Reshaping a minibinder against a Type VI secretion protein

The surface that the binder covered, on a Type VI secretion protein from Burkholderiaceae, was built from strands and neighbouring loops, with hydrophobic side chains lying among charged ones. The binder, 88 residues long, met it with two helices and the loop that followed them. All structures and effects on binding described here were computed, not measured.

Target sequence: MLLGFGGNRVAWSGLALVASRDANDDSPIAVDLVFVSDDAMLARVSGLSSAQWFDTRSDLAATFPKSVRYLSWEIVPGQRIEVPAAALRGPRAAAAFVFANYASPGAHRVRLQQFSGRPALMLEGRTFTVSTTP

Starting binder sequence: MTREDYRRFLRILAPLKKVDPERYRRFMRALREILERNPPSESEGGEYSAGPFFTEELEEIFEEDERSGGRVFRRIFRRLRRLLRRFR

A model of the two together, with the target as the first chain:
Amino acid sequence: MLLGFGGNRVAWSGLALVASRDANDDSPIAVDLVFVSDDAMLARVSGLSSAQWFDTRSDLAATFPKSVRYLSWEIVPGQRIEVPAAALRGPRAAAAFVFANYASPGAHRVRLQQFSGRPALMLEGRTFTVSTTP
Amino acid sequence: MTREDYRRFLRILAPLKKVDPERYRRFMRALREILERNPPSESEGGEYSAGPFFTEELEEIFEEDERSGGRVFRRIFRRLRRLLRRFR
């Protein structure tokens, strides 16, 4: 039987970041893919807005290195970035979130429901969405 | 060019939006055209295969704007050019 109890294997085949030309009032956008490894950190990150995440991420990761880790990109409005599967590999995770550092207020946070397929982050004017192909 | 180099370039560029919005718009247009032709993809070593950010058009804009800009603008501009040249 394949009942794993150490979290989810990170099995994405890649990741695309796609920013519309009107994204973030023509300003670059920082994007973090965040992995949490336990329920306490999951609850904590679930409650953060993007502003709070970006403000506190260095301290949080330094204080709890076994509970949270993240990968960072910065994208220009109108740009596309392709991330290979190898760059996404790492320890199993209880959950994964994407934060996008928009200037406008808001959570700007999406929890990824799957650890397989190929997610694409569609960054638009004041919000972003995620679509995943198998 | 590394992913961190690219992020640093964009962070140095971002303040130009407030300092000189018109020059910022021109640089962003030129940069977007370059990136559209050469979309970056990250290798396993963290290296971007984004192609050169340098073009004659972008370099010409840097030269023209450096002459007419203020002190803060020129400092930002020189840092950006220095980063671009490291890739070449």

The binder's first helix lay across the target's Pro28 and Ser72 to Val76, its second helix reached target Arg21, Asp26 and Val76, and its loop ran toward target Pro84. Each candidate was made from the best design so far, called the template, and compared with it. All substitutions were in the binder.

It would seem from the prediction that the first candidate, Ala14Val, left affinity for the target higher. Alanine, in the first helix, had only grazed target Pro28, whereas valine packed against it, probably because the branched side chain reached the nonpolar ring. Binder Arg7 also gained a salt bridge with target Glu74. This candidate became the template.

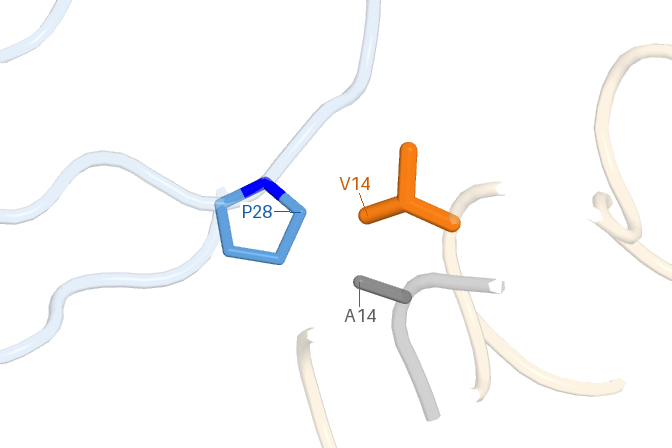
Ala14Val beside target Pro28, with the old side chain gray, the new one orange and target residues blue. Throughout, dashed lines are the polar contacts of just the one model drawn; the description keeps to bonds found in a majority of the models.

Once Ile12Val and Val14Arg were introduced, the binder was predicted to bind more loosely. Position 12 made no lasting target contact either way. Arg14 traded the packing on target Pro28 for a salt bridge with target Glu74, while binder Arg7 lost its own bridge to that residue. The arginines may have competed for one partner, though neither substitution was tested alone. The template was kept.

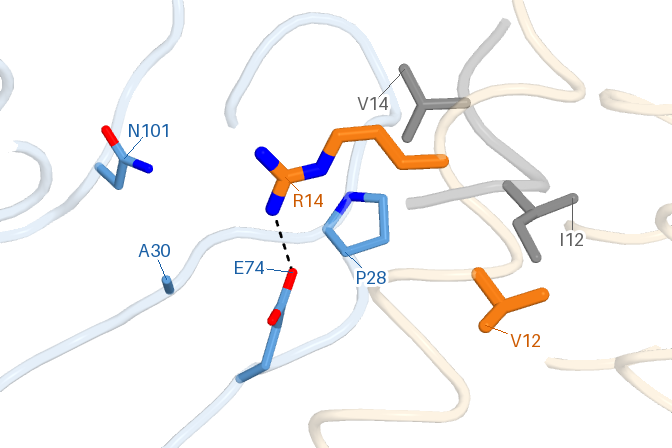
Val14Arg and Ile12Val, with target Pro28, Ala30, Glu74 and Asn101.

Predicted affinity after Val14Ala and Ile61Pro stood far below that of the template, and no reliable pose was found. Alanine merely restored the starting residue, so suspicion fell on the proline. Ile61 lay in the third helix without steady target contact, and proline, lacking a backbone amide hydrogen, may have disrupted that helix.

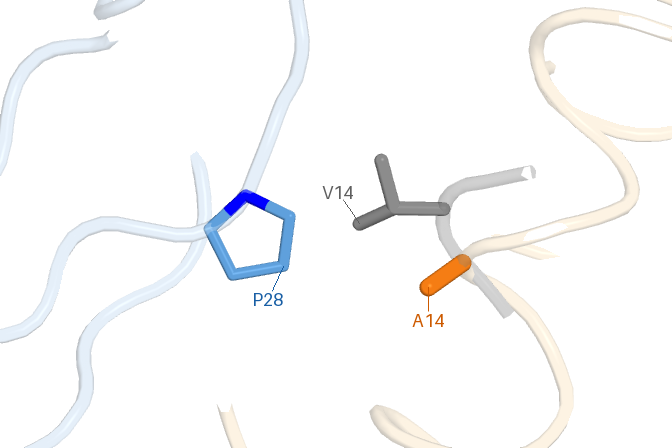
Val14Ala with target Pro28.

The candidate carrying Glu44Asp and Phe87Leu was thought, on the modelling, to leave the binder better able to bind. In the loop, Glu44 had held no steady contact in the template, while the shorter aspartate brushed target Trp73, Val83 and Ala87. Binder Tyr48 gained a hydrogen bond to target Gln79, and binder Glu42 lost one to target Trp73. Position 87, in the binder's fourth helix, stayed clear of the target. The loop may have settled differently, but neither substitution could take sole credit. Both were carried forward.

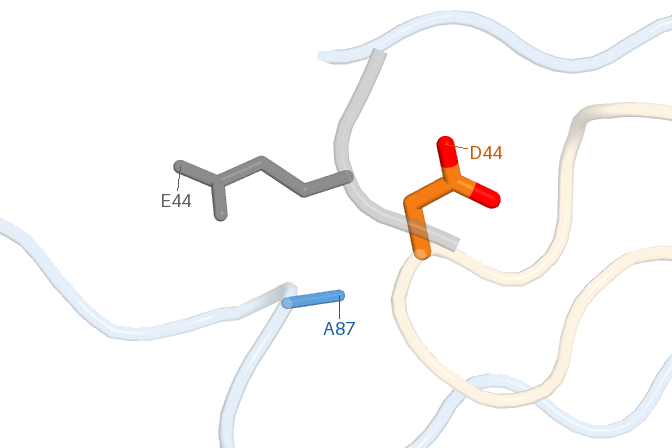
Glu44Asp near target Ala87, with the old binder laid onto the new pose.

It would seem that Ser43Pro left predicted affinity lower. The loop serine had lightly touched target Pro84 and Ala87. Proline packed on target Trp73 instead, and the second helix gained some packing, but binder Tyr48 lost its hydrogen bond to target Gln79. A stiffer backbone may have displaced the loop, and the template was retained.

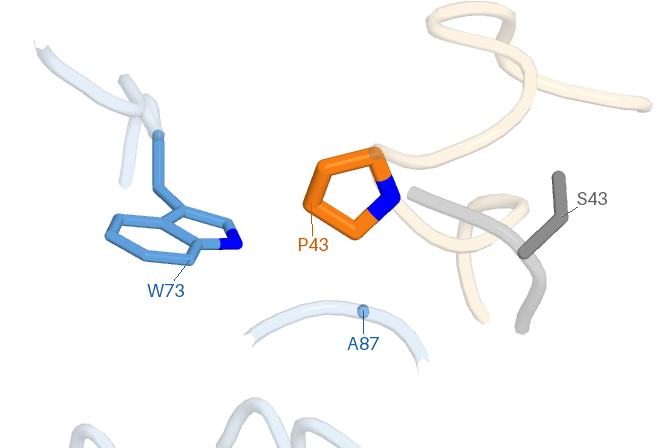
Ser43Pro with target Trp73 and Ala87, the old binder laid onto the new pose.

With Arg32Leu, Pro40Asp and Asp44Glu in place, the binder was expected to bind far more loosely, and its pose became uncertain. Arg32, in the second helix, had formed a salt bridge with target Asp26 and packed on target Arg21 despite their like charges. Leucine could not supply that bridge. Pro40Asp also put a charge near the hydrophobic target Ile81, and Asp44Glu undid an earlier change. Any of these could have contributed, and none was kept.

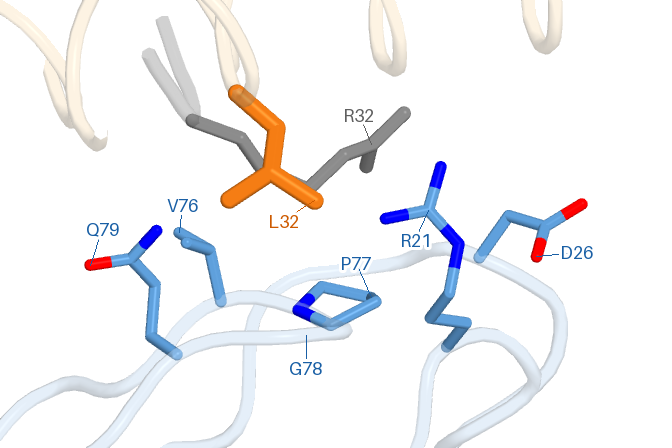
Arg32Leu with target Arg21, Asp26 and Val76 to Gln79.

Computed affinity after Tyr6Trp and Gly46Asn stood far below the template's. In the first helix, Tyr6 had packed on target Glu74, and tryptophan packed on target Val76 instead. In the loop, asparagine only skimmed target Trp73, as glycine had. These modest shifts did not explain so large a drop. The template stayed.

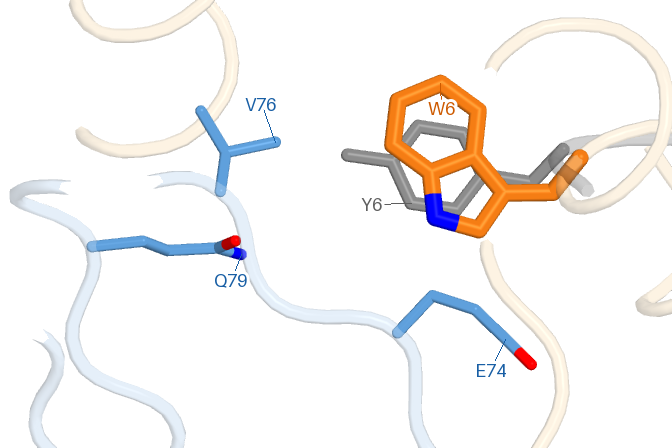
Tyr6Trp with target Glu74, Val76 and Gln79.

Tyr24Gln, Met28Leu and Arg32Trp together were predicted to leave the binder much less able to bind, with no dependable pose. All lay in the second helix. Tyr24 had packed on target Asp26 and hydrogen-bonded to its backbone, Met28 had grazed it, and Arg32 had paired with its charge. Losing the aromatic ring and the positive charge together plausibly released this loop of the target. The candidate was dropped.

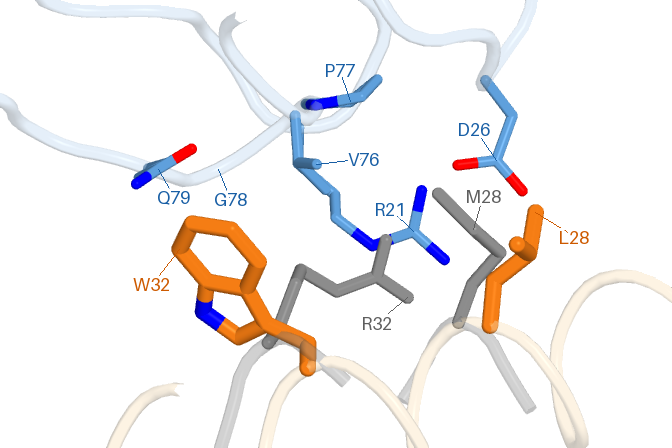
Arg32Trp and Met28Leu with target Arg21, Asp26 and Val76 to Gln79, the variant laid onto the earlier design's pose.

It would seem that Tyr6Trp, Gly46Asn and Pro52Ala left modelled affinity higher. Trp6 packed on target Val76 and now hydrogen-bonded to the backbone of target Glu74, as an indole NH can. Asn46 hydrogen-bonded to the backbone of target Ser72 and packed on target Trp73, while binder Pro40 packed on target Ile81. Position 52 made no steady target contact, yet Pro52Ala alone separated this candidate from the earlier Tyr6Trp and Gly46Asn pair. Removing the proline perhaps freed the loop to let the new side chains settle. This became the template.

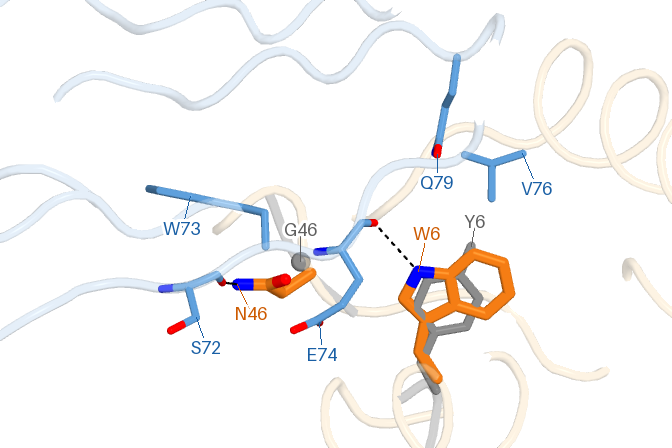
Tyr6Trp and Gly46Asn with target Ser72, Trp73, Glu74, Val76 and Gln79.

Given Val14Leu, Arg29Glu and Phe77Val, the binder was predicted to bind about as before. Leucine touched target Ser27 and Pro28 lightly, where valine had packed on Pro28. Glu29, in the second helix, just reached target Arg21, which Arg29 had not steadily done, and binder position 77 stayed off the interface. With no clear gain, the template stood.

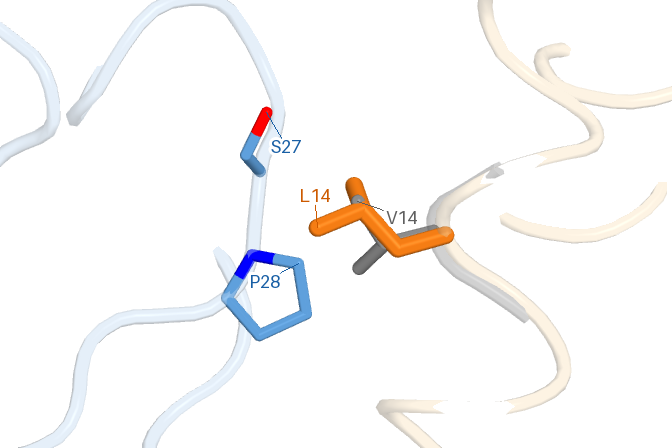
Val14Leu with target Ser27 and Pro28.

Expected affinity after Val14Leu alone was also about level with the template's. Leucine made the same light contacts, suggesting that the spot beside target Pro28 accepted either aliphatic side chain without rewarding extra length. Valine was kept.

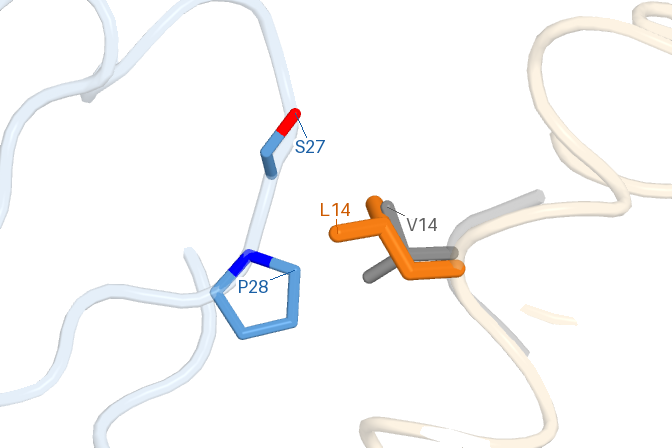
The lone Val14Leu substitution with target Ser27 and Pro28.

The combination of Glu42Ser, Ser43Pro and Ile61Ala was computed to leave the binder less able to bind. Ser42 gave up the glutamate's slight contact with target Pro84, Pro43 grazed target Pro84 and Ala87 as serine had, and binder Pro40 lost its packing on target Ile81. Position 61 remained away from the target. Proline at 43 had again accompanied a decline, though the blame could not be divided. None was adopted.

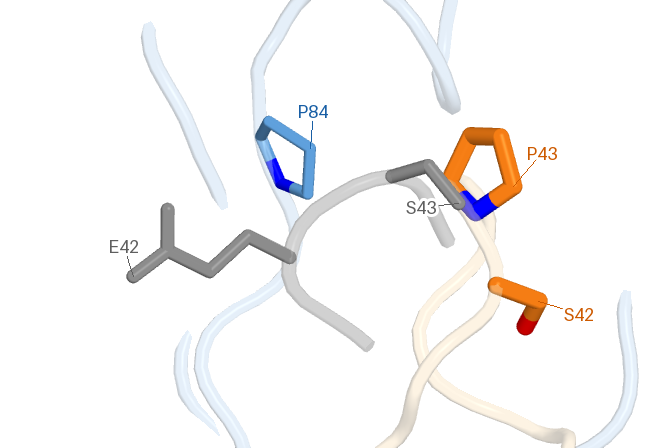
Ser43Pro and Glu42Ser with target Pro84.

It would seem that Ile61Ala by itself left predicted affinity far lower. Neither side chain steadily touched the target, so contacts offered no explanation. Isoleucine may have supported the binder's own fold, although why the loss was milder in the preceding candidate was unclear. Ile61 stayed.

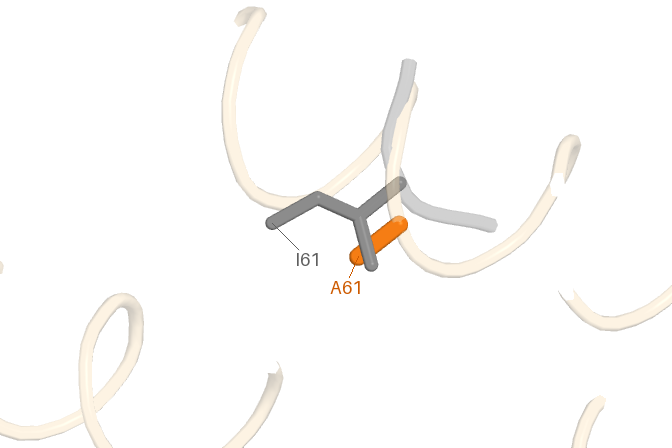
Ile61Ala, with no target residue close enough to be drawn.

Once Trp6Val was made, the binder was modelled as binding far more loosely, and it could not be placed with confidence. Valine had neither a donor for the backbone of target Glu74 nor, probably, the reach to cover target Val76. Since tyrosine had also supported a pose, the position appeared to want a large aromatic ring. Tryptophan was retained.

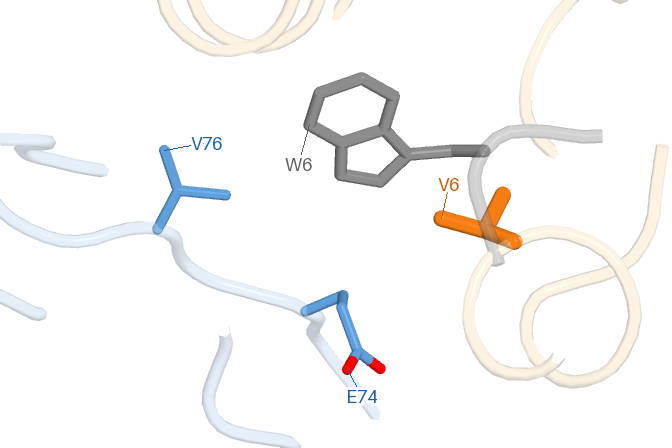
Trp6Val with target Glu74 and Val76.

Predicted affinity after Arg7Lys stood roughly level with the template's. Both side chains packed on target Glu74 from the first helix and lay near the like charge of target Arg57, which binder Arg3 now also approached. The swap preserved the charge and apparently little else mattered, so the template was unchanged.

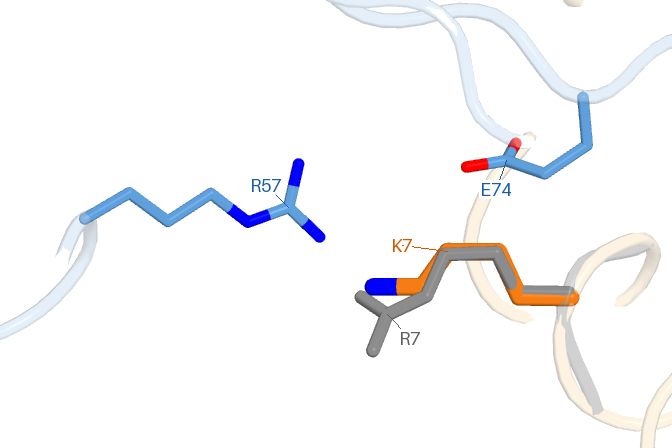
Arg7Lys with target Arg57 and Glu74.

The candidate with Tyr24Ile, Arg25Glu and Asp44Leu was predicted to be far less able to bind, and gave no trustworthy pose. Isoleucine could not reproduce the tyrosine's hydrogen bond to target Asp26, and Glu25 put a negative charge where arginine had grazed that acidic residue. Leucine replaced Asp44, which in this template made a backbone hydrogen bond with target Trp73. The effects could not be separated, and the candidate was set aside.

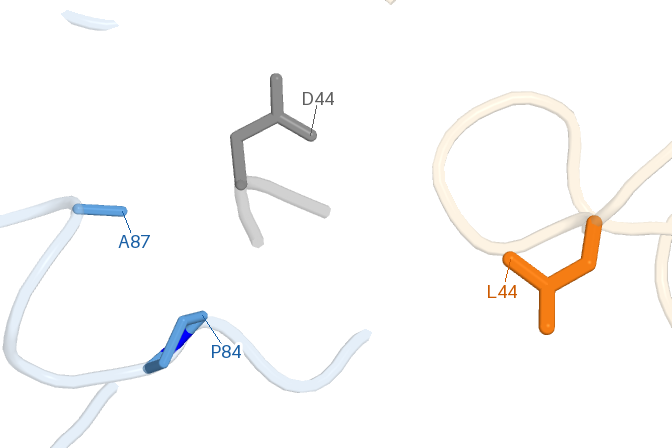
Asp44Leu with target Pro84 and Ala87, the variant laid onto the earlier design's pose.

The best design overall carried Tyr6Trp, Ala14Val, Glu44Asp, Gly46Asn, Pro52Ala and Phe87Leu. It was predicted to bind far better than the starting binder, with a confidently modelled interface.

Final binder sequence: MTREDWRRFLRILVPLKKVDPERYRRFMRALREILERNPPSESDGNEYSAGAFFTEELEEIFEEDERSGGRVFRRIFRRLRRLLRRLR

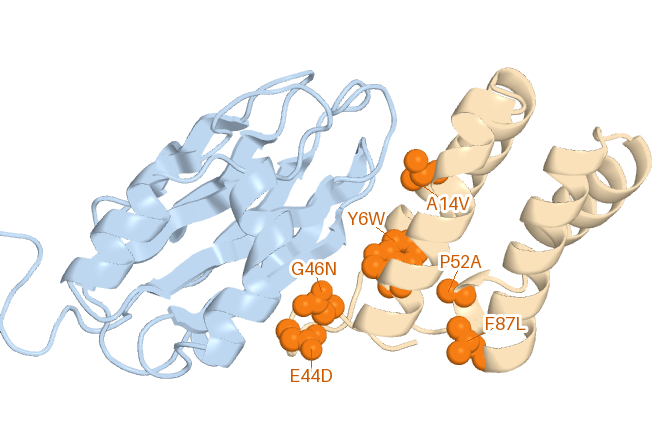
The whole final complex, with the target pale blue, the binder pale orange and side chains that differ from the start as orange spheres.

For this target, the predictions favored a large aromatic residue at binder position 6, against target Glu74 and Val76, and valine or leucine at 14, beside target Pro28. Arginine and lysine served equally at 7. The best design held target Asp25 and Asp26 through binder Lys17, Tyr24 and Arg32, though none of these was varied alone. In the binder's loop, the models favored Asp44 and Asn46 along target Ser72 and Trp73, with Pro40 on target Ile81 and Tyr48 bonded to target Gln79. The Trp6 and Asn46 pair paid off only with alanine replacing Pro52. The predictions disfavored a small side chain at 6, proline at 43, replacing Ile61 with alanine or proline, and, less certainly, arginine at 14 or removing the binder's polar partners for target Asp26.